The target is a DUF7344 domain-containing protein from Halobacteriales.

Target sequence: MDRVMDILANRHRRLMVLSLKRGGVETETDLMFRSSGREEAEMALRHTHLPKLEEAGYIEWNRETGEVSKGSRFDEIEPILELIENHSDELPPGWP

Starting minibinder: NLDELEQKIEFYFFLARILKKLIKENAAAGDKAATRKKTRAYRYYYRILKKDEAEFKRRKAAQ

The predicted pose of the binder on its target:
């Protein structure tokens, strides 16, 4: 199973890792703002998406401060994120 | 789930399109190593795309 593609198949996870690539460090507050602020989306972020990204090694998540940073395996997804950013006008609908 | 499978199919299609474009550019520039590397990647993602498309059709037919 392709772990990278499974992680990136969800739009919220894609947007989170793209934001990390650009800024390097995010907070839960900033990530929730990008998820349109809906309660369901915020619950999924905290209880599903952040844990999945953390388990894969793509992020480090400090639950005390709310800080989210690049994980030790982030370089596994970075080349794909680079292609997305460099070819943004050719992305399918609903992407990134 | 089917939604995520469809998202992967769309992304593999995007990757194949981009790789095809880059192969042409690298070949025109005479960069044989980059051309071979990207051609290998293109064939890999195209094969997965066809596999996932077939799986998507099987799941739709089973509904």
């Amino acid at each position: 199973m392709d772990r990278v593609m499974d992680i990136l198949a969800n739009r919220h996870r894609r947007l989170m890792v793209l934001s990390l690539k650009r800024g390097g460090v995010e907070t839960e507050t900033d990530l929730m703002f990008r998820s349109s602020g809906r309660e369901e989306a915020e619950m999924a972020l905290r209880h599903t998406h952040l844990p999945k990204l953390e388990e894969a090694g793509y992020i480090e998540w400090n639950r005390e401060t709310g800080e989210v940073s690049k994980g030790s395996r982030f370089d596994e997804i970075e080349p794909i994120l680079e292609l997305i950013e460099n070819h943004s006008d050719e992305l399918p609908p609903g992407w990134p | 789930n089917l939604d995520e499978l469809e998202q992967k199919i769309e992304f593999y299609f995007f990757l194949a399109r981009i790789l095809k474009k880059l192969i042409k550019e690298n070949a025109a520039a005479g960069d044989k190593a980059a051309t071979r590397k990207k051609t290998r990647a293109y064939r890999y993602y195209y094969r997965i795309l066809k596999k996932d498309e077939a799986e998507f059709k099987r799941r739709k037919a089973a509904q």

Nothing here was measured in the lab: the structures and all changes in binding are computed predictions.

## Design 1: E4M+F11W+F14L+Y45R

With E4M+F11W+F14L+Y45R, the modelled interaction is weaker than at the start. In the starting binder, Glu4 forms a salt bridge with target Arg13, Phe11 and Tyr45 both touch target Met5, and Phe14 lies against target His87, Glu90, Leu91 and Pro92. The variant has no reliable predicted placement, and the loss cannot be assigned to any one mutation.

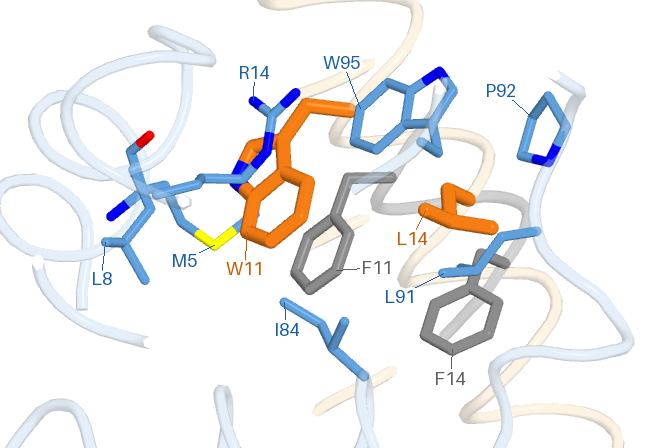
F11W and F14L near target Met5, Ile84, Leu91 and Trp95, with old side chains gray, new ones orange and target residues blue. Here and below, any dashes link polar atoms that lie close in one sampled model; the text counts only contacts that most of the models share.

## Design 2: K8I+E10D+L15F+I18F

K8I+E10D+L15F+I18F also weakens the modelled interaction. It removes the binder's charge partner for target Asp6, shortens the side chain on target Pro92, and puts rings where aliphatic residues met target Met5 and His87. Crowding is possible, but the new contacts are too uncertain to tell.

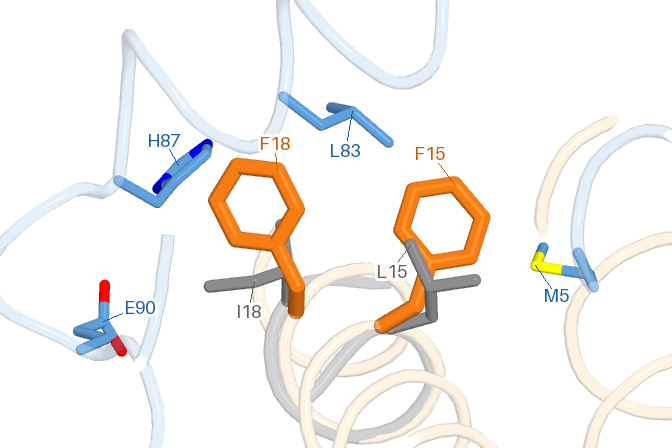
I18F and L15F, overlaid on the earlier design's pose, near target Met5, Leu83, His87 and Glu90.

## Design 3: F14E

The modelled interaction gets weaker with F14E alone. No dependable pose emerges, but the likely cost is twofold: the binder loses a ring that covers target Leu91 and Pro92, and gains a negative charge beside target Glu90.

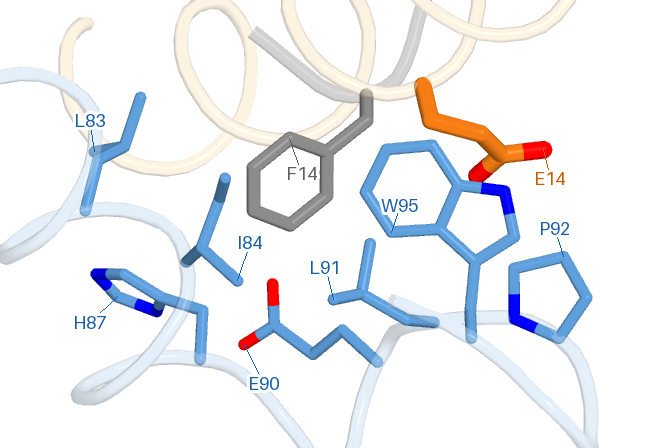
F14E among target His87, Glu90, Leu91 and Pro92.

## Design 4: K21H

K21H gives a weaker modelled interaction and leaves the binder's placement uncertain. Binder Lys21 pairs with target Glu90, and histidine, being shorter and mostly uncharged at neutral pH, probably cannot sustain that salt bridge.

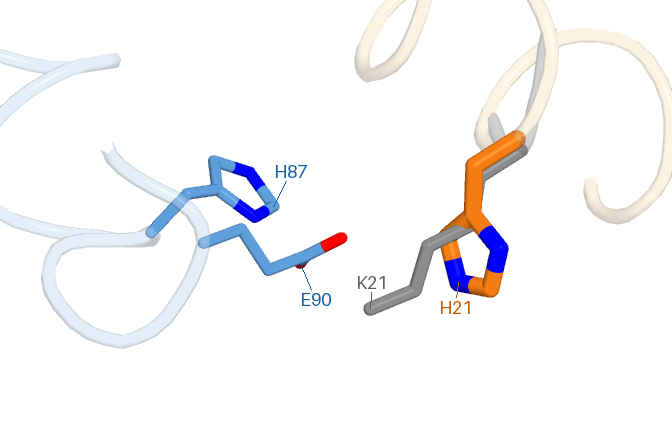
K21H, overlaid on the earlier design's pose, beside target His87 and Glu90.

## Design 5: E4G

After E4G, the modelled interaction is weaker. Glycine has no side chain to replace binder Glu4's packing on target Ala9 or its salt bridge to target Arg13, and it also tends to loosen helices. Any of these could matter, as the bound arrangement is unresolved.

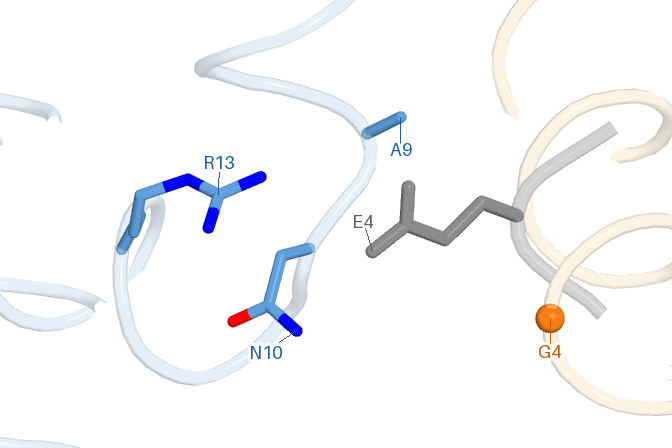
E4G opposite target Ala9, Asn10 and Arg13.

## Design 6: Q7W+K8I

Q7W+K8I leaves the modelled interaction about the same, so the start remains the best design so far. Binder position 7 trades a hydrogen bond to target Arg14 for broad packing on target Met5, Leu8, Ala9, Arg14 and Trp95. Binder Ile8 still touches target Met5 and Ala9 but cannot form a salt bridge with Asp6. The gains and losses may cancel.

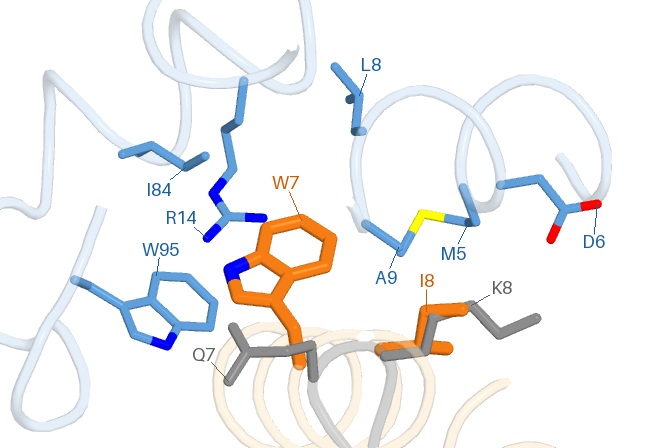
Q7W and K8I with target Met5, Asp6, Ala9, Arg14 and Trp95.

## Design 7: E4I+F14Y

E4I+F14Y makes the modelled interaction weaker, with no trustworthy pose to inspect. Binder Ile4 lacks the charge to pair with target Arg13, while Tyr14 adds a hydroxyl to a ring that sat against target Leu91 and Pro92. Either could be responsible.

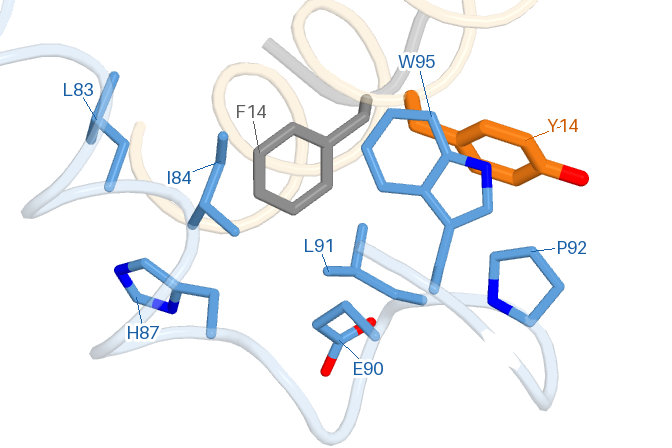
F14Y near target Leu83, His87, Leu91 and Pro92.

## Design 8: I18V

The modelled interaction gets stronger with I18V, which is carried forward. Binder Ile18 touches target His87 and Glu90, whereas valine, one carbon smaller, touches only His87. Less bulk may suit this polar spot, though no new contact accounts for the gain.

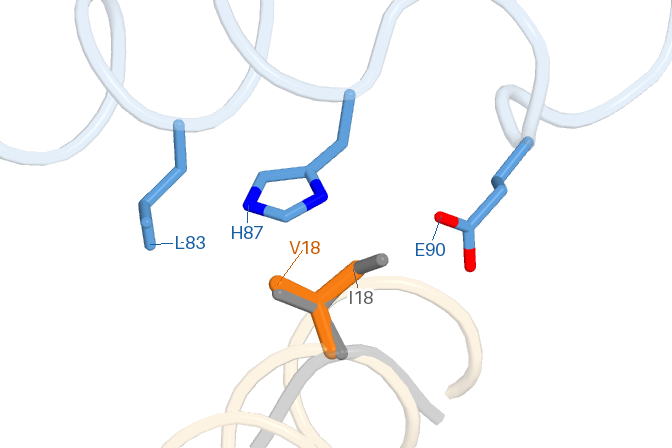
I18V beside target Leu83, His87 and Glu90.

## Design 9: K8L+F11L

Adding K8L+F11L makes the modelled interaction far stronger, and this becomes the best design so far. Binder Leu8 keeps the packing on target Met5 and Ala9 while giving up the Asp6 salt bridge. Binder Leu11 stays on target Met5 and Trp95, but touches target Leu8 instead of Ile80 and Ile84.

New hydrogen bonds link binder Glu4 to target Asn10, binder Gln7 to the backbone of target Arg11, and binder Glu10 to target Trp95. Meanwhile, binder Phe14 leaves target Pro92, and binder Lys21 loses target Glu90. The smaller residue at 11 may let the helix settle differently, although this design does not separate the two mutations.

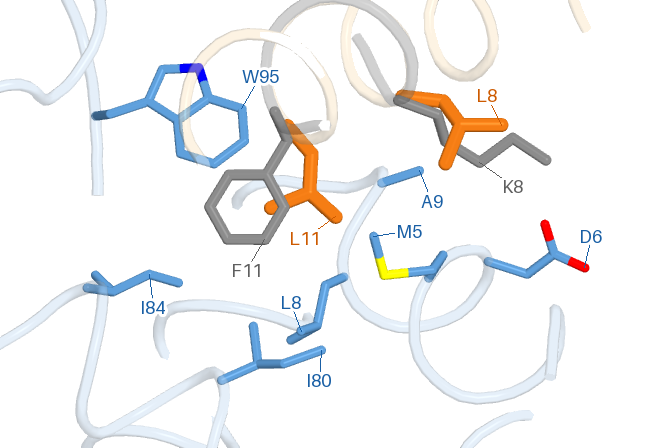
F11L and K8L against target Met5, Asp6, Leu8, Ala9 and Trp95.

## Design 10: L11K

L11K leaves the modelled interaction far weaker than in the best design so far. The binder can no longer be placed reliably, plausibly because a charge is costly to bury among target Met5, Leu8 and Trp95, where the leucine sat.

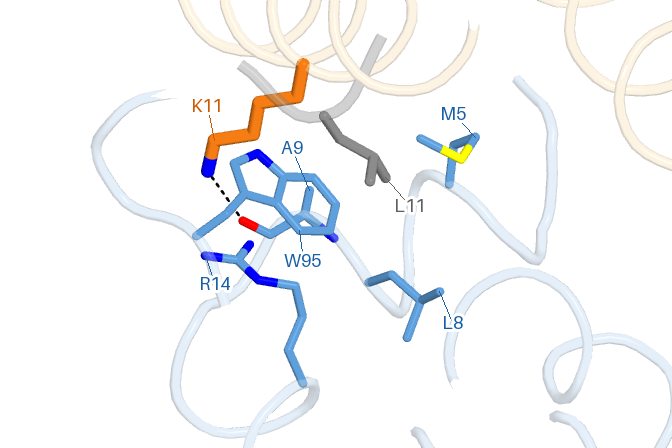
L11K among target Met5, Leu8, Arg14 and Trp95.

## Design 11: I9V

I9V makes little difference to the modelled interaction and is not kept. Binder position 9 lies on the first helix, which does the binding, yet neither side chain stays in contact with the target.

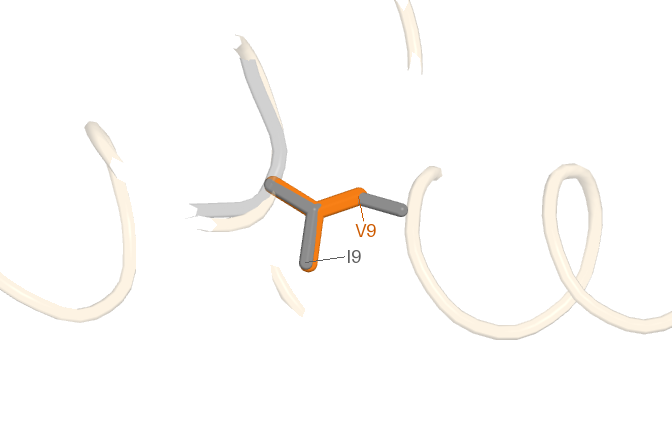
I9V, with no target residue near enough to draw.

## Design 12: K51R

With K51R, the modelled interaction is essentially unchanged, and the best design so far stands. The swap preserves a positive charge on the binder's second helix, where neither residue consistently reaches the target.

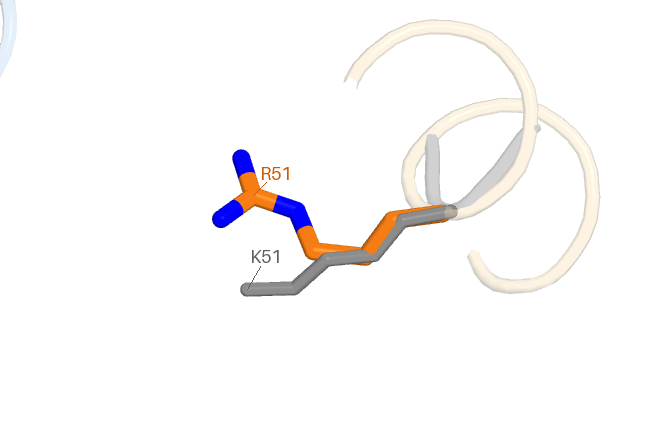
K51R, with no target residue in drawing range.

## Design 13: L8F+E10F+Y12T+Y44I

The modelled interaction gets much weaker with L8F+E10F+Y12T+Y44I. Binder Phe8 spreads onto target Asp6, and binder Phe10 still rests on target Pro92 and Trp95 but loses the hydrogen bond to the latter. Binder Thr12 only grazes target Met5, which tyrosine packed against, and position 44 loses a faint contact with target Asp2.

Binder Gln7 also loses its bond to the target's Arg11 backbone, and binder Glu4 ends up near the like charge of target Asp6. The added rings apparently do not make up for the disturbed polar contacts.

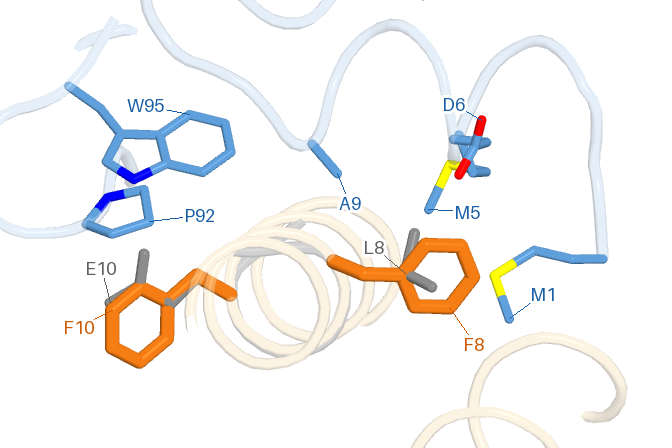
L8F and E10F near target Met5, Asp6, Pro92 and Trp95.

## Design 14: L8K+I48N+L49G+K51R

L8K+I48N+L49G+K51R strengthens the modelled interaction, and all four mutations are carried forward. Binder Lys8 gives up target Ala9 but stays on Met5 and restores the salt bridge to Asp6. Farther along, binder Lys21 now pairs with target Asp89.

Binder positions 48, 49 and 51 have no lasting target contact before or after. The salt bridges are therefore the most visible explanation, but indirect effects from the second helix cannot be excluded.

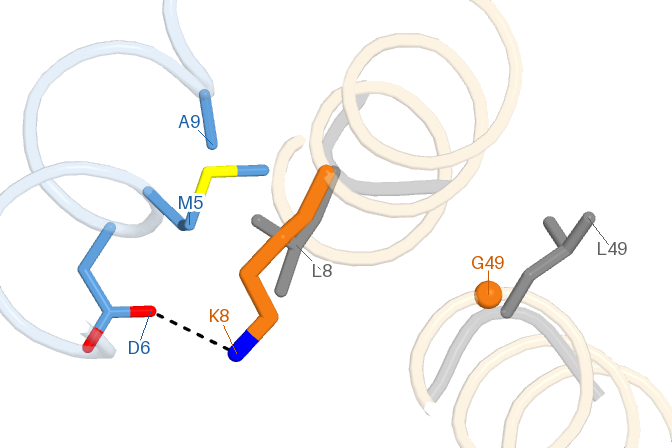
L8K and L49G, shown with target Met5, Asp6 and Ala9.

## Design 15: E10V+Y12D+L15F+V18I

E10V+Y12D+L15F+V18I gives a far weaker modelled interaction. Binder Val10 cannot hydrogen-bond to target Trp95, binder Asp12 hardly reaches target Met5, and the salt bridge to target Asp89 disappears. Binder Phe15 extends its packing to target Leu83 and Ile84, while binder Ile18 keeps valine's partners. As in design 13, losses at positions 10 and 12 accompany a large drop, but neither is tested alone.

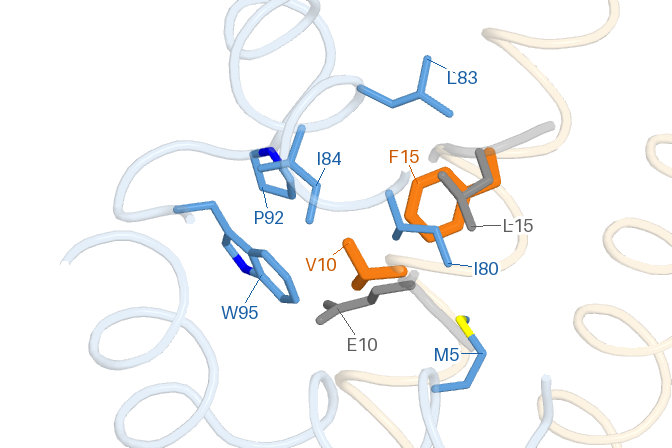
L15F and E10V with target Met5, Leu83, Ile84, Pro92 and Trp95.

## Design 16: E4D

The modelled interaction holds about level with E4D, which is not kept. Binder Asp4 no longer packs against target Ala9 but retains the hydrogen bond to target Asn10 and the salt bridge to Arg13. This suggests that the acidic group matters more than side-chain length.

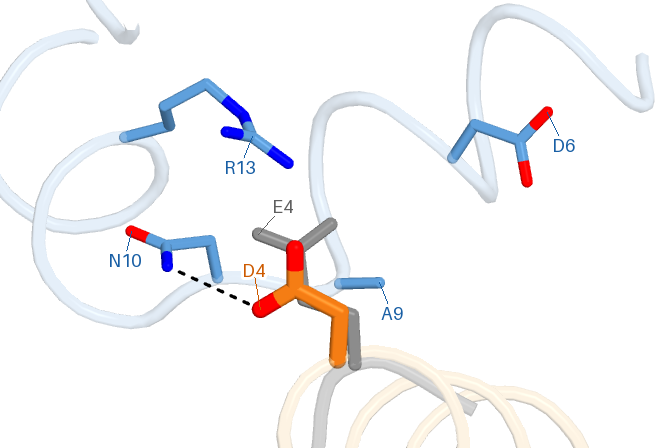
E4D opposite target Asp6, Ala9, Asn10 and Arg13.

## Design 17: L15I

L15I has no clear effect on the modelled interaction, so leucine stays. Binder Ile15 keeps the contacts with target Met5 and Ile80 and adds Leu83. This nonpolar patch seems to accept either shape.

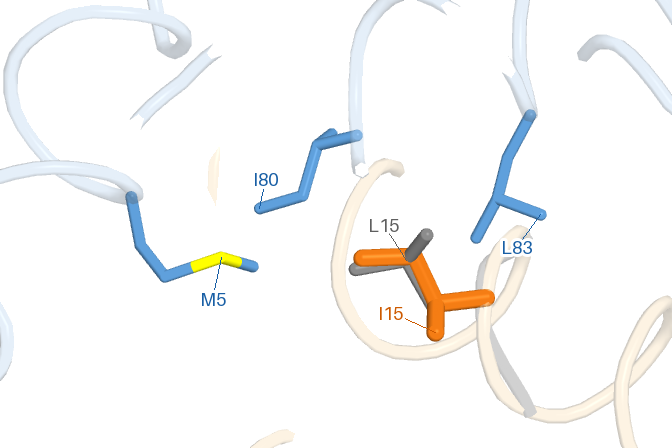
L15I against target Met5, Ile80 and Leu83.

## Overall best design

Design 14 ranks highest, with a modelled interaction far stronger than the start's and a confidently predicted interface. It differs from the start by F11L+I18V+I48N+L49G+K51R.

Final sequence: NLDELEQKIELYFFLARVLKKLIKENAAAGDKAATRKKTRAYRYYYRNGKRDEAEFKRRKAAQ

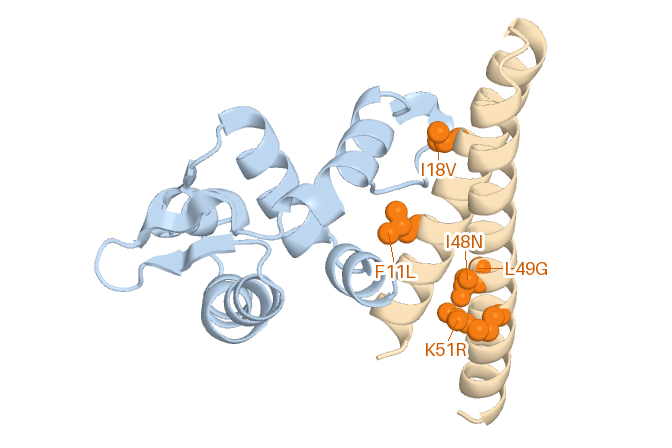
The final complex, with the target pale blue, the binder pale orange and side chains that differ from the start as orange spheres.

## What the target wants from a binder

The predictions favor a binding helix with a nonpolar center and charged partners toward both ends. At the center, they favor leucine at binder position 11 against target Met5, Leu8 and Trp95, and phenylalanine at 14 against target Leu83, Ile84, His87 and Leu91. Binder position 15 accepts leucine or isoleucine, and at 18 valine is preferred to isoleucine beside target His87.

Around that center, the favored binder has glutamate or aspartate at 4 for target Asn10 and Arg13, and lysine at 21 for target Asp89 or Glu90. Binder Arg17, never varied, also pairs with target Glu90. Support for the other contacts comes only from combined mutations: binder Gln7 with target Arg11 and Arg14, binder Lys8 with target Asp6, binder Glu10 with target Trp95, and binder Tyr12 with target Met5.

The predictions disfavor charge in the binder's nonpolar center, as with Lys11 or Glu14, and loss of charge at 4 or 21. They also give no reason to add aromatic bulk, since no design that introduces phenylalanine or tryptophan strengthens the modelled interaction.